Engineer: A tyrosine stands out from a helix at this site, with a leucine and a phenylalanine nearby. The target is a DksA C4-type domain-containing protein from Bacillota, possibly just one domain of it.

The target sequence is: MMIINPNEDYFKQKLEWVAQRMAALEEIEARLQEMRSLAVYARDNYIDRDMARAFNTRLQVLQQEIIELDEQTRVFCLDCQ

The starting nanobody, numbered sequentially along its chain, is: QVQLVESGGGLVQAGDSLRLSCAASGRTDSILIMGWFRQAPGKERERVASIFLNQPARDYADSVKGRFTISRDNAKRTLYLQMNTLKPEDTAVYYCAAYTDDPKQYWGQGTQVTVSS

Predicted complex (target, then binder):
């Protein structure tokens, strides 16, 4: 009977999940770097009301994308109860 | 790493118009903000105009409001400065600048604009 080794299937799926998590973490890091760079610019430069509003809008988008990236990959489903 | 090359400067008469261009190359996907600065002889470099690329907002120095317009080609990595109603006090070397997600500030070599009476 040569069907599927359950341990091999589990480990294959976990490796695929690890790859997905690592890719998401890289995307999160890039967004955090942009947020930091906008904050440094605002610290070191005068920005008027319209520019400040545009910065805040962009920061809100970046925060939301980070939340979604993290939530989608935080838990490997086969390790769930 | 970003490289910036300005063009379009020259000698013009008061009241004339000029359009400056800035071609960006290298890691241009990392650019968050671009701008134009100028430096007249014996003076400090001053901000002329800036643009936030990801959420469009533009900013101008008071001395150029209503006369200068900053813009960017959507498909290309080129920044423009349309300078209308030029005055002798606009005479300066104009520099393109880019600010990245790194963060770092990059500068072009400058283009001379001379406005005669």
């Amino acid at each position: 009977m040569m069907i599927i080794n359950p341990n091999e299937d589990y480990f294959k799926q976990k490796l695929e999940w690890v790859a997905q998590r690592m890719a998401a973490l890289e995307e999160i890091e890039a967004r955090l770097q942009e947020m930091r760079s906008l904050a440094v610019y605002a610290r070191d430069n005068y920005i008027d009301r319209d520019m400040a509003r545009a910065f805040n809008t962009r920061l809100q988008v970046l925060q939301q994308e980070i939340i979604e990236l993290d939530e989608q990959t935080r838990v490997f489903c086969l390790d769930c109860q | 790493q970003v490289q910036l090359v300005e063009s379009g400067g020259g000698l013009v008469q008061a009241g004339d118009s000029l359009r400056l261009s800035c071609a960006a190359s290298g890691r241009t996907d990392s650019i968050l903000i671009m701008g134009w600065f100028r430096q007249a002889p014996g003076k400090e470099r001053e901000r002329v105009a800036s643009i936030f690329l990801n959420q469009p907002a533009r900013d101008y120095a008071d001395s150029v409001k209503g006369r200068f317009t900053i813009s960017r080609d959507n498909a290309k990595r080129t920044l423009y400065l349309q300078m209308n109603t030029l005055k002798p006090e606009d005479t300066a070397v104009y520099y393109c600048a880019a600010y990245t997600d790194d963060p770092k500030q990059y500068w072009g070599q400058g283009t001379q604009v001379t406005v005669s009476s």

Analyst: Every structure here is a computed model, and every binding outcome is a prediction drawn from such models.

Engineer: Rank Gln105Trp, in CDR3, against the starting nanobody. Which should bind more strongly?

Analyst: The mutant is predicted to be stronger, and it becomes the working design. Glutamine has no steady partner, whereas tryptophan lies against target Tyr41, probably burying more of that ring.

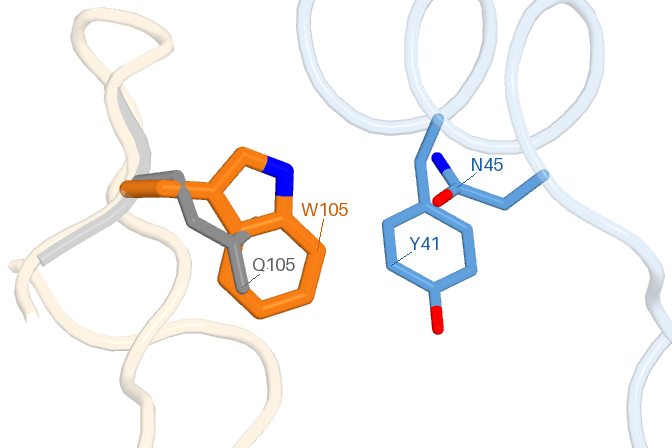
Gln105Trp near target Tyr41 and Asn45, with the old side chain gray, the new one orange and target residues blue. Each close-up shows one of several predicted models, with close polar atoms joined by dashes; the text counts only contacts that most of the models share.

Engineer: What's the outcome of Leu32Ser in CDR1 with Phe52Ser in CDR2?

Analyst: A large predicted reduction, with no reliable pose. Leu32 normally rests on target Glu34 and Leu38, while Phe52 covers target Leu38, Met51, Ala54, Phe55 and Arg58. Two serines would likely leave this largely nonpolar patch bare, though their effects can't be separated.

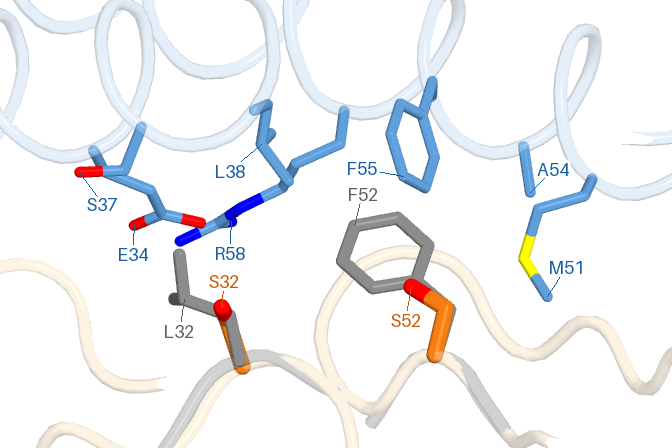
Leu32Ser and Phe52Ser laid onto the earlier pose, near target Glu34, Leu38, Met51 and Phe55.

Engineer: Does Leu32Asp reduce binding?

Analyst: Yes, sharply in the prediction, and the binder's placement becomes uncertain. A carboxylate probably suits neither the greasy target Leu38 nor the negative Glu34.

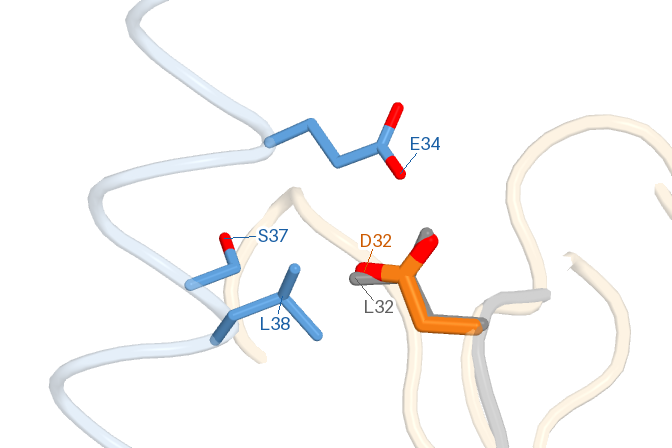
Leu32Asp laid onto the earlier pose, near target Glu34, Ser37 and Leu38.

Engineer: How does Trp105Phe rank against the working design?

Analyst: The working design is predicted to bind far more strongly. Tryptophan's contact with target Tyr41 gives way to no dependable pose at all. Phenylalanine is smaller and cannot donate a hydrogen bond, but the contacts don't explain so steep a fall, since the original glutamine manages without a steady partner.

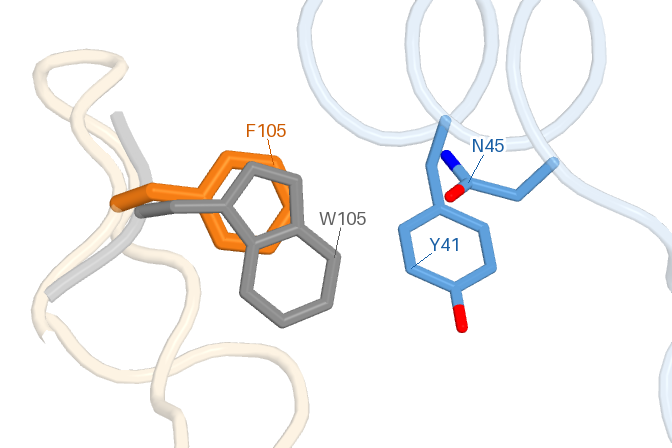
Trp105Phe laid onto the earlier pose, near target Tyr41 and Asn45.

Engineer: What comes of Leu32Asp with Trp105Ser?

Analyst: Predicted binding drops steeply, with no convincing complex. The pair removes the side chains that meet target Leu38 and Tyr41. Leu32Asp is already damaging alone, so this says little about the serine.

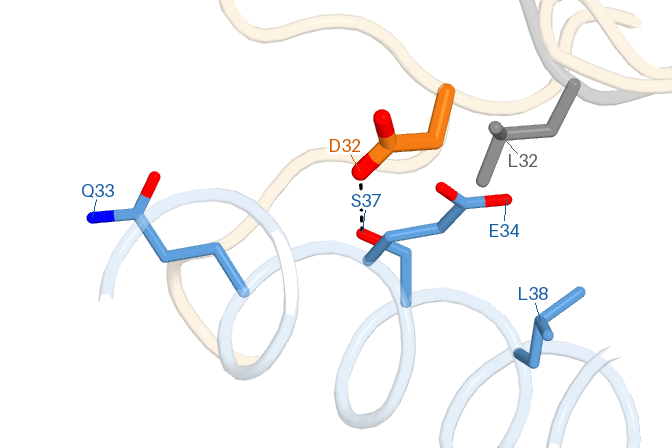
Leu32Asp from the double mutant, near target Glu34, Ser37 and Leu38.

Engineer: Does Ile33Phe, in CDR1, weaken binding?

Analyst: Yes, the modelled loss is large, and the pose is unresolved. Isoleucine fits against target Tyr41 and Phe55, where another ring may be too bulky.

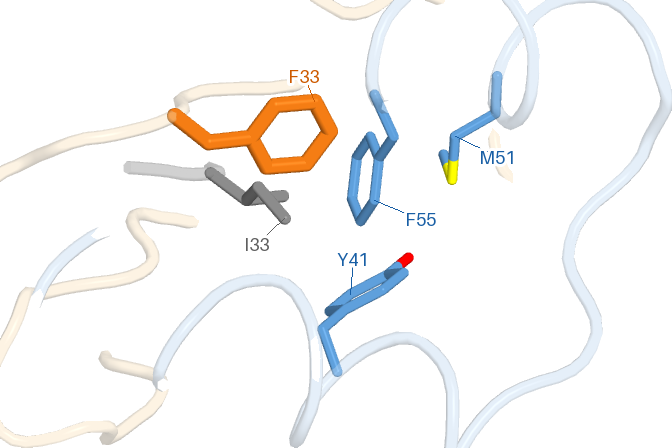
Ile33Phe near target Tyr41, Met51 and Phe55.

Engineer: Which ranks higher, Asp59Glu in CDR2 or the working design?

Analyst: Neither; they look equivalent in the prediction, so aspartate stays. It touches target Asp48, in a loop. The longer glutamate also reaches target Ile47 and hydrogen-bonds to the Asp48 backbone, but the two negative charges remain close, perhaps limiting any benefit.

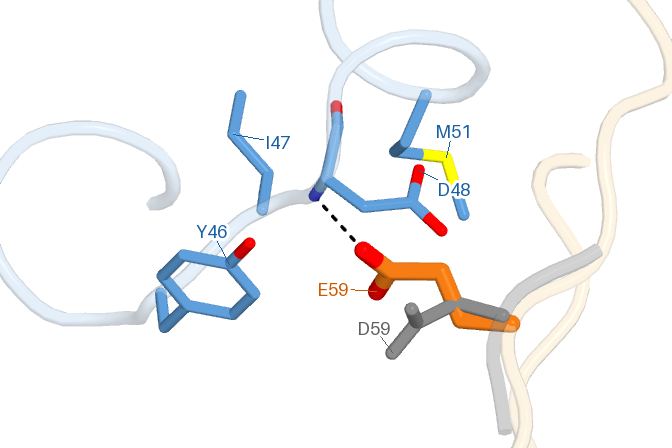
Asp59Glu near target Tyr46, Ile47 and Asp48.

Engineer: What's the outcome of Asp102Ser, in CDR3?

Analyst: No meaningful predicted shift, and it isn't kept. Binder residues 101 and 102 lose their backbone hydrogen bonds to target Gln33, and serine only grazes target Arg36 and Ser37. Those bonds seem dispensable.

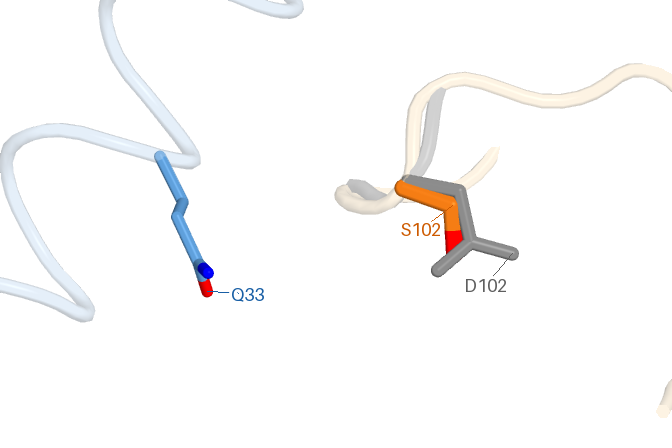
Asp102Ser near target Gln33.

Engineer: Does Leu32Pro cost any binding?

Analyst: Yes, a great deal is predicted to go. Proline sits on target Ser37 instead of Glu34 and Leu38, and the binder shifts. New hydrogen bonds form to target Tyr41 and the Tyr46 backbone, but binder Ile33 leaves target Phe55, and binder Phe52 leaves target Ala54 and Arg58. The polar gains apparently can't replace that packing.

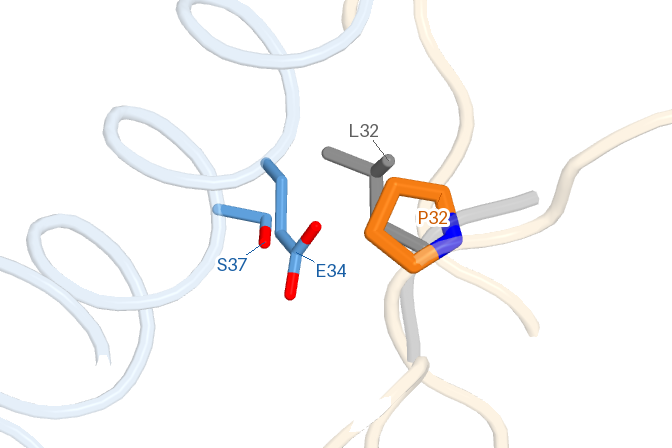
Leu32Pro near target Glu34 and Ser37, with the old binder laid onto the new pose.

Engineer: Rank Tyr99Trp with Asp101Val, both in CDR3, against the working design.

Analyst: The mutant is computed to bind more strongly and becomes the working design. Like tyrosine, tryptophan lies on target Tyr41 and hydrogen-bonds to the Ser37 backbone. It gives up a bond to Tyr41, but adds one to the Ser37 side chain and reaches target Val40. Valine rests on target Glu34, removing a negative charge near that acid.

The backbone bonds to target Gln33 disappear, and binder Thr100 takes over residue 101's bond to Ser37. Binder Arg47 and Asp59 also gain contact with target Tyr46. Better nonpolar coverage and less repulsion are both plausible, but neither swap can be credited alone.

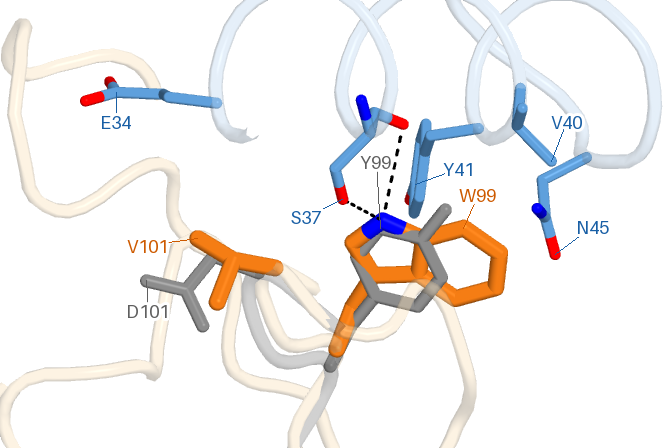
Tyr99Trp and Asp101Val near target Glu34, Ser37, Val40 and Tyr41.

Engineer: What happens with Leu32Trp plus Arg58His in the binder's CDR2?

Analyst: A large reduction in predicted binding. Tryptophan keeps target Glu34 and hydrogen-bonds to Ser37, but loses Leu38. Binder Val101 moves from target Glu34 to Gln33, and binder Asp59 leaves target Tyr46. Both arginine and histidine merely brush target Asp48 and Met51, so the bulky tryptophan is the likelier cause.

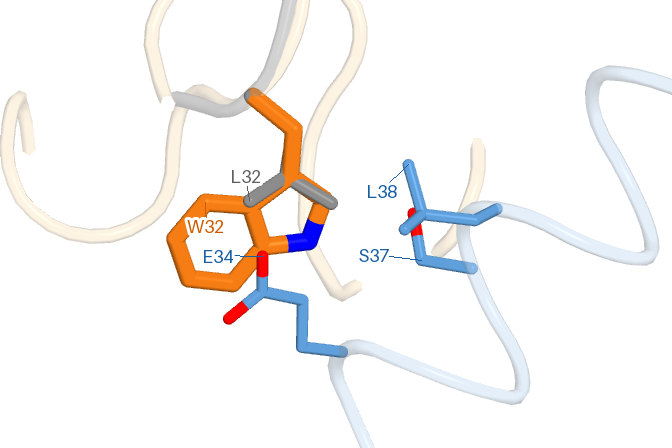
Leu32Trp near target Glu34, Ser37 and Leu38.

Engineer: Does Asn54Tyr in CDR2, with Val101Leu, reduce binding?

Analyst: No, predicted binding holds, and the working design stands. Tyrosine keeps asparagine's contact with target Arg58 but drops its hydrogen bond to Glu34. Leucine touches target Gln33 as well as Glu34. Either both positions are tolerant or the effects cancel.

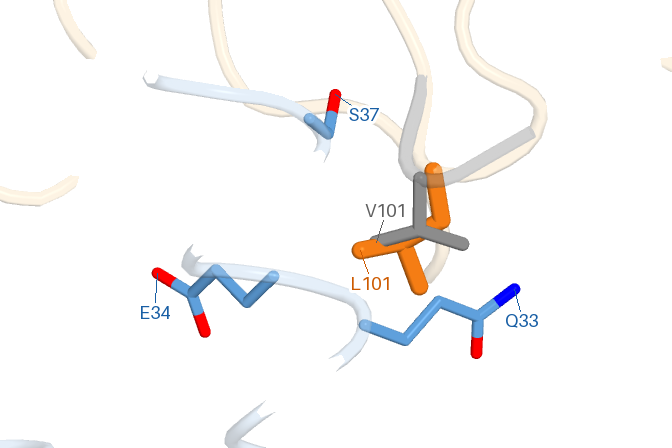
Val101Leu near target Gln33, Glu34 and Ser37.

Engineer: Where does Ile33Val with Asp102Glu rank?

Analyst: About level in the prediction, so neither is adopted. Valine still meets target Tyr41 and Phe55, suggesting that a compact branched side chain suffices. Aspartate hardly reaches target Arg36, while glutamate makes a backbone hydrogen bond to it.

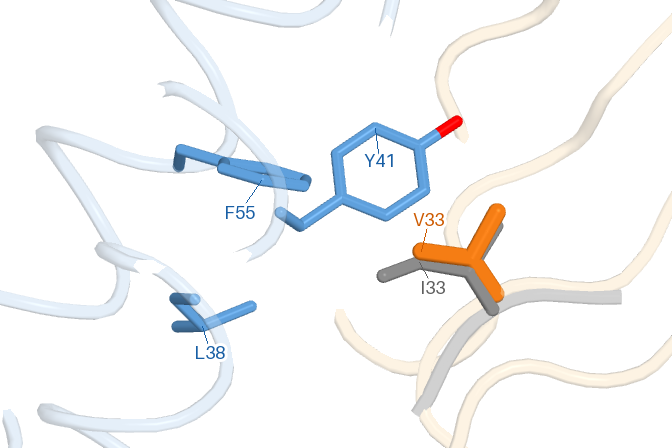
Ile33Val near target Leu38, Tyr41 and Phe55.

Engineer: What's the effect of Ala57Gly, in CDR2?

Analyst: No real predicted change, and alanine stays. Its methyl rests on target Met51, whereas glycine just skims Met51 and Ala54. Binder Asp59 and Val101 also lose target Tyr46 and Glu34 respectively, so all three contacts look minor.

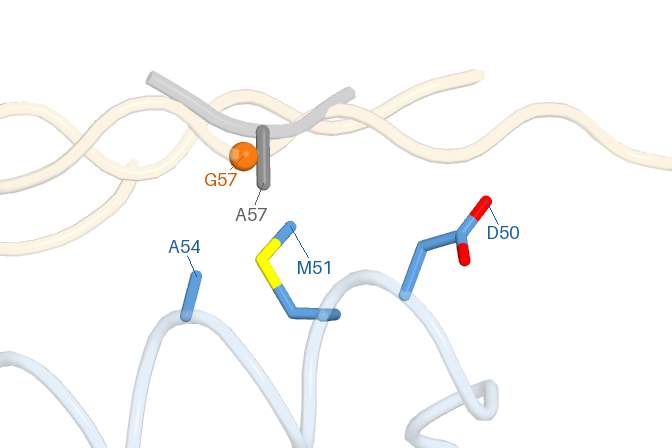
Ala57Gly near target Asp50, Met51 and Ala54.

Engineer: Does Leu32Tyr with Trp99Ser weaken binding?

Analyst: Yes, the predicted drop is severe. Tyrosine trades target Leu38 for Gln33 and a hydrogen bond to the Ala30 backbone, keeping Glu34. Serine holds none of tryptophan's contacts with target Ser37, Val40 and Tyr41. Binder Ser50 picks up Tyr41, but binder Ile33 and Phe52 lose target Phe55 and Leu38 respectively. Either swap could be loosening the nonpolar center.

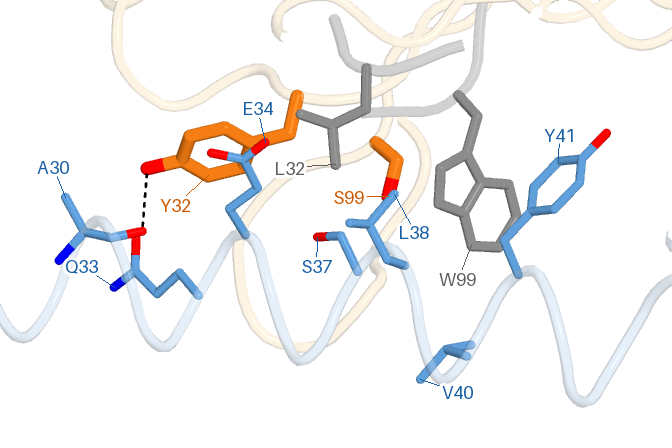
Leu32Tyr and Trp99Ser near target Ala30, Glu34, Ser37, Leu38 and Tyr41.

Engineer: Rank Trp99Ser with Pro103Tyr, in CDR3, against the working design.

Analyst: The working design is predicted to be far stronger. Serine again finds no lasting partner. Proline covers target Arg36, Ser37 and Val40, whereas tyrosine meets Gln33 and Arg36. The binder shifts, pulling its Leu32, Ile33 and Arg47 off target Leu38, Phe55 and Tyr46. Losing tryptophan is a plausible cause, though it is never removed alone.

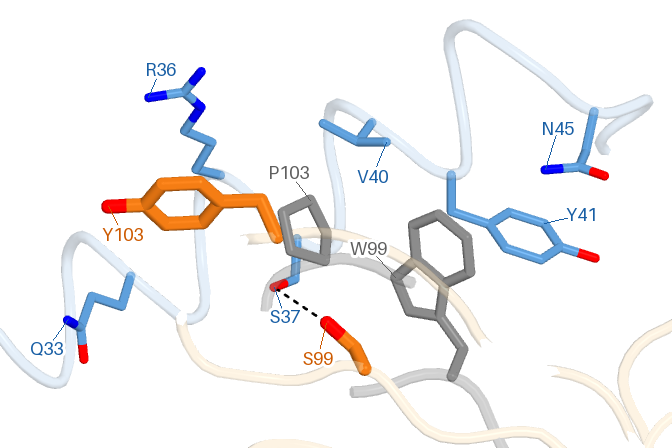
Trp99Ser and Pro103Tyr near target Gln33, Arg36, Ser37, Val40 and Tyr41.

Engineer: What's the outcome of Pro103Ala?

Analyst: No meaningful shift in predicted binding, so proline stays. Alanine loses target Arg36 but keeps Ser37 and Val40, and binder Val101 gains target Gln33. The proline ring seems unnecessary.

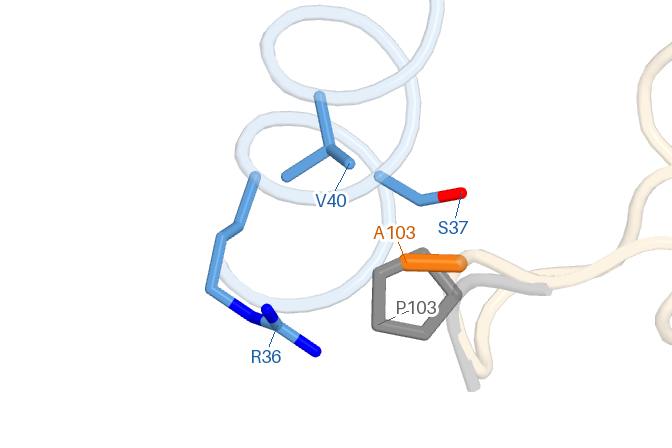
Pro103Ala near target Arg36, Ser37 and Val40.

Engineer: Which design is best overall?

Analyst: The one carrying Gln105Trp, Tyr99Trp and Asp101Val, which is predicted to bind far better than the start. In its confidently modelled interface, Trp105 also hydrogen-bonds to target Asn45.

Its sequence is: QVQLVESGGGLVQAGDSLRLSCAASGRTDSILIMGWFRQAPGKERERVASIFLNQPARDYADSVKGRFTISRDNAKRTLYLQMNTLKPEDTAVYYCAAWTVDPKWYWGQGTQVTVSS

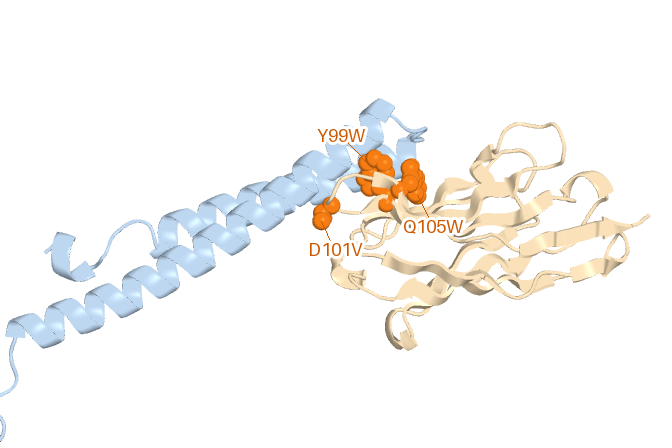
The final complex, with the target pale blue, the binder pale orange and the changed side chains as orange spheres.

Engineer: So what does this target want from a binder?

Analyst: The predictions favor a fitted nonpolar surface over target Leu38, Tyr41 and Phe55. On the binder, that means leucine at 32, a compact branched residue at 33, and tryptophan at 105 against Tyr41. They also favor tryptophan at 99 paired with valine at 101. Phe52 spans the nonpolar patch and looks worth keeping, though it is never changed alone. Binder positions 54, 57, 59, 102 and 103 appear to tolerate some variation.

The models argue against aspartate or proline at 32, phenylalanine at 33 or 105, and probably large rings at 32 or serine at 52 or 99. Above all, they disfavor trading central packing for extra hydrogen bonds.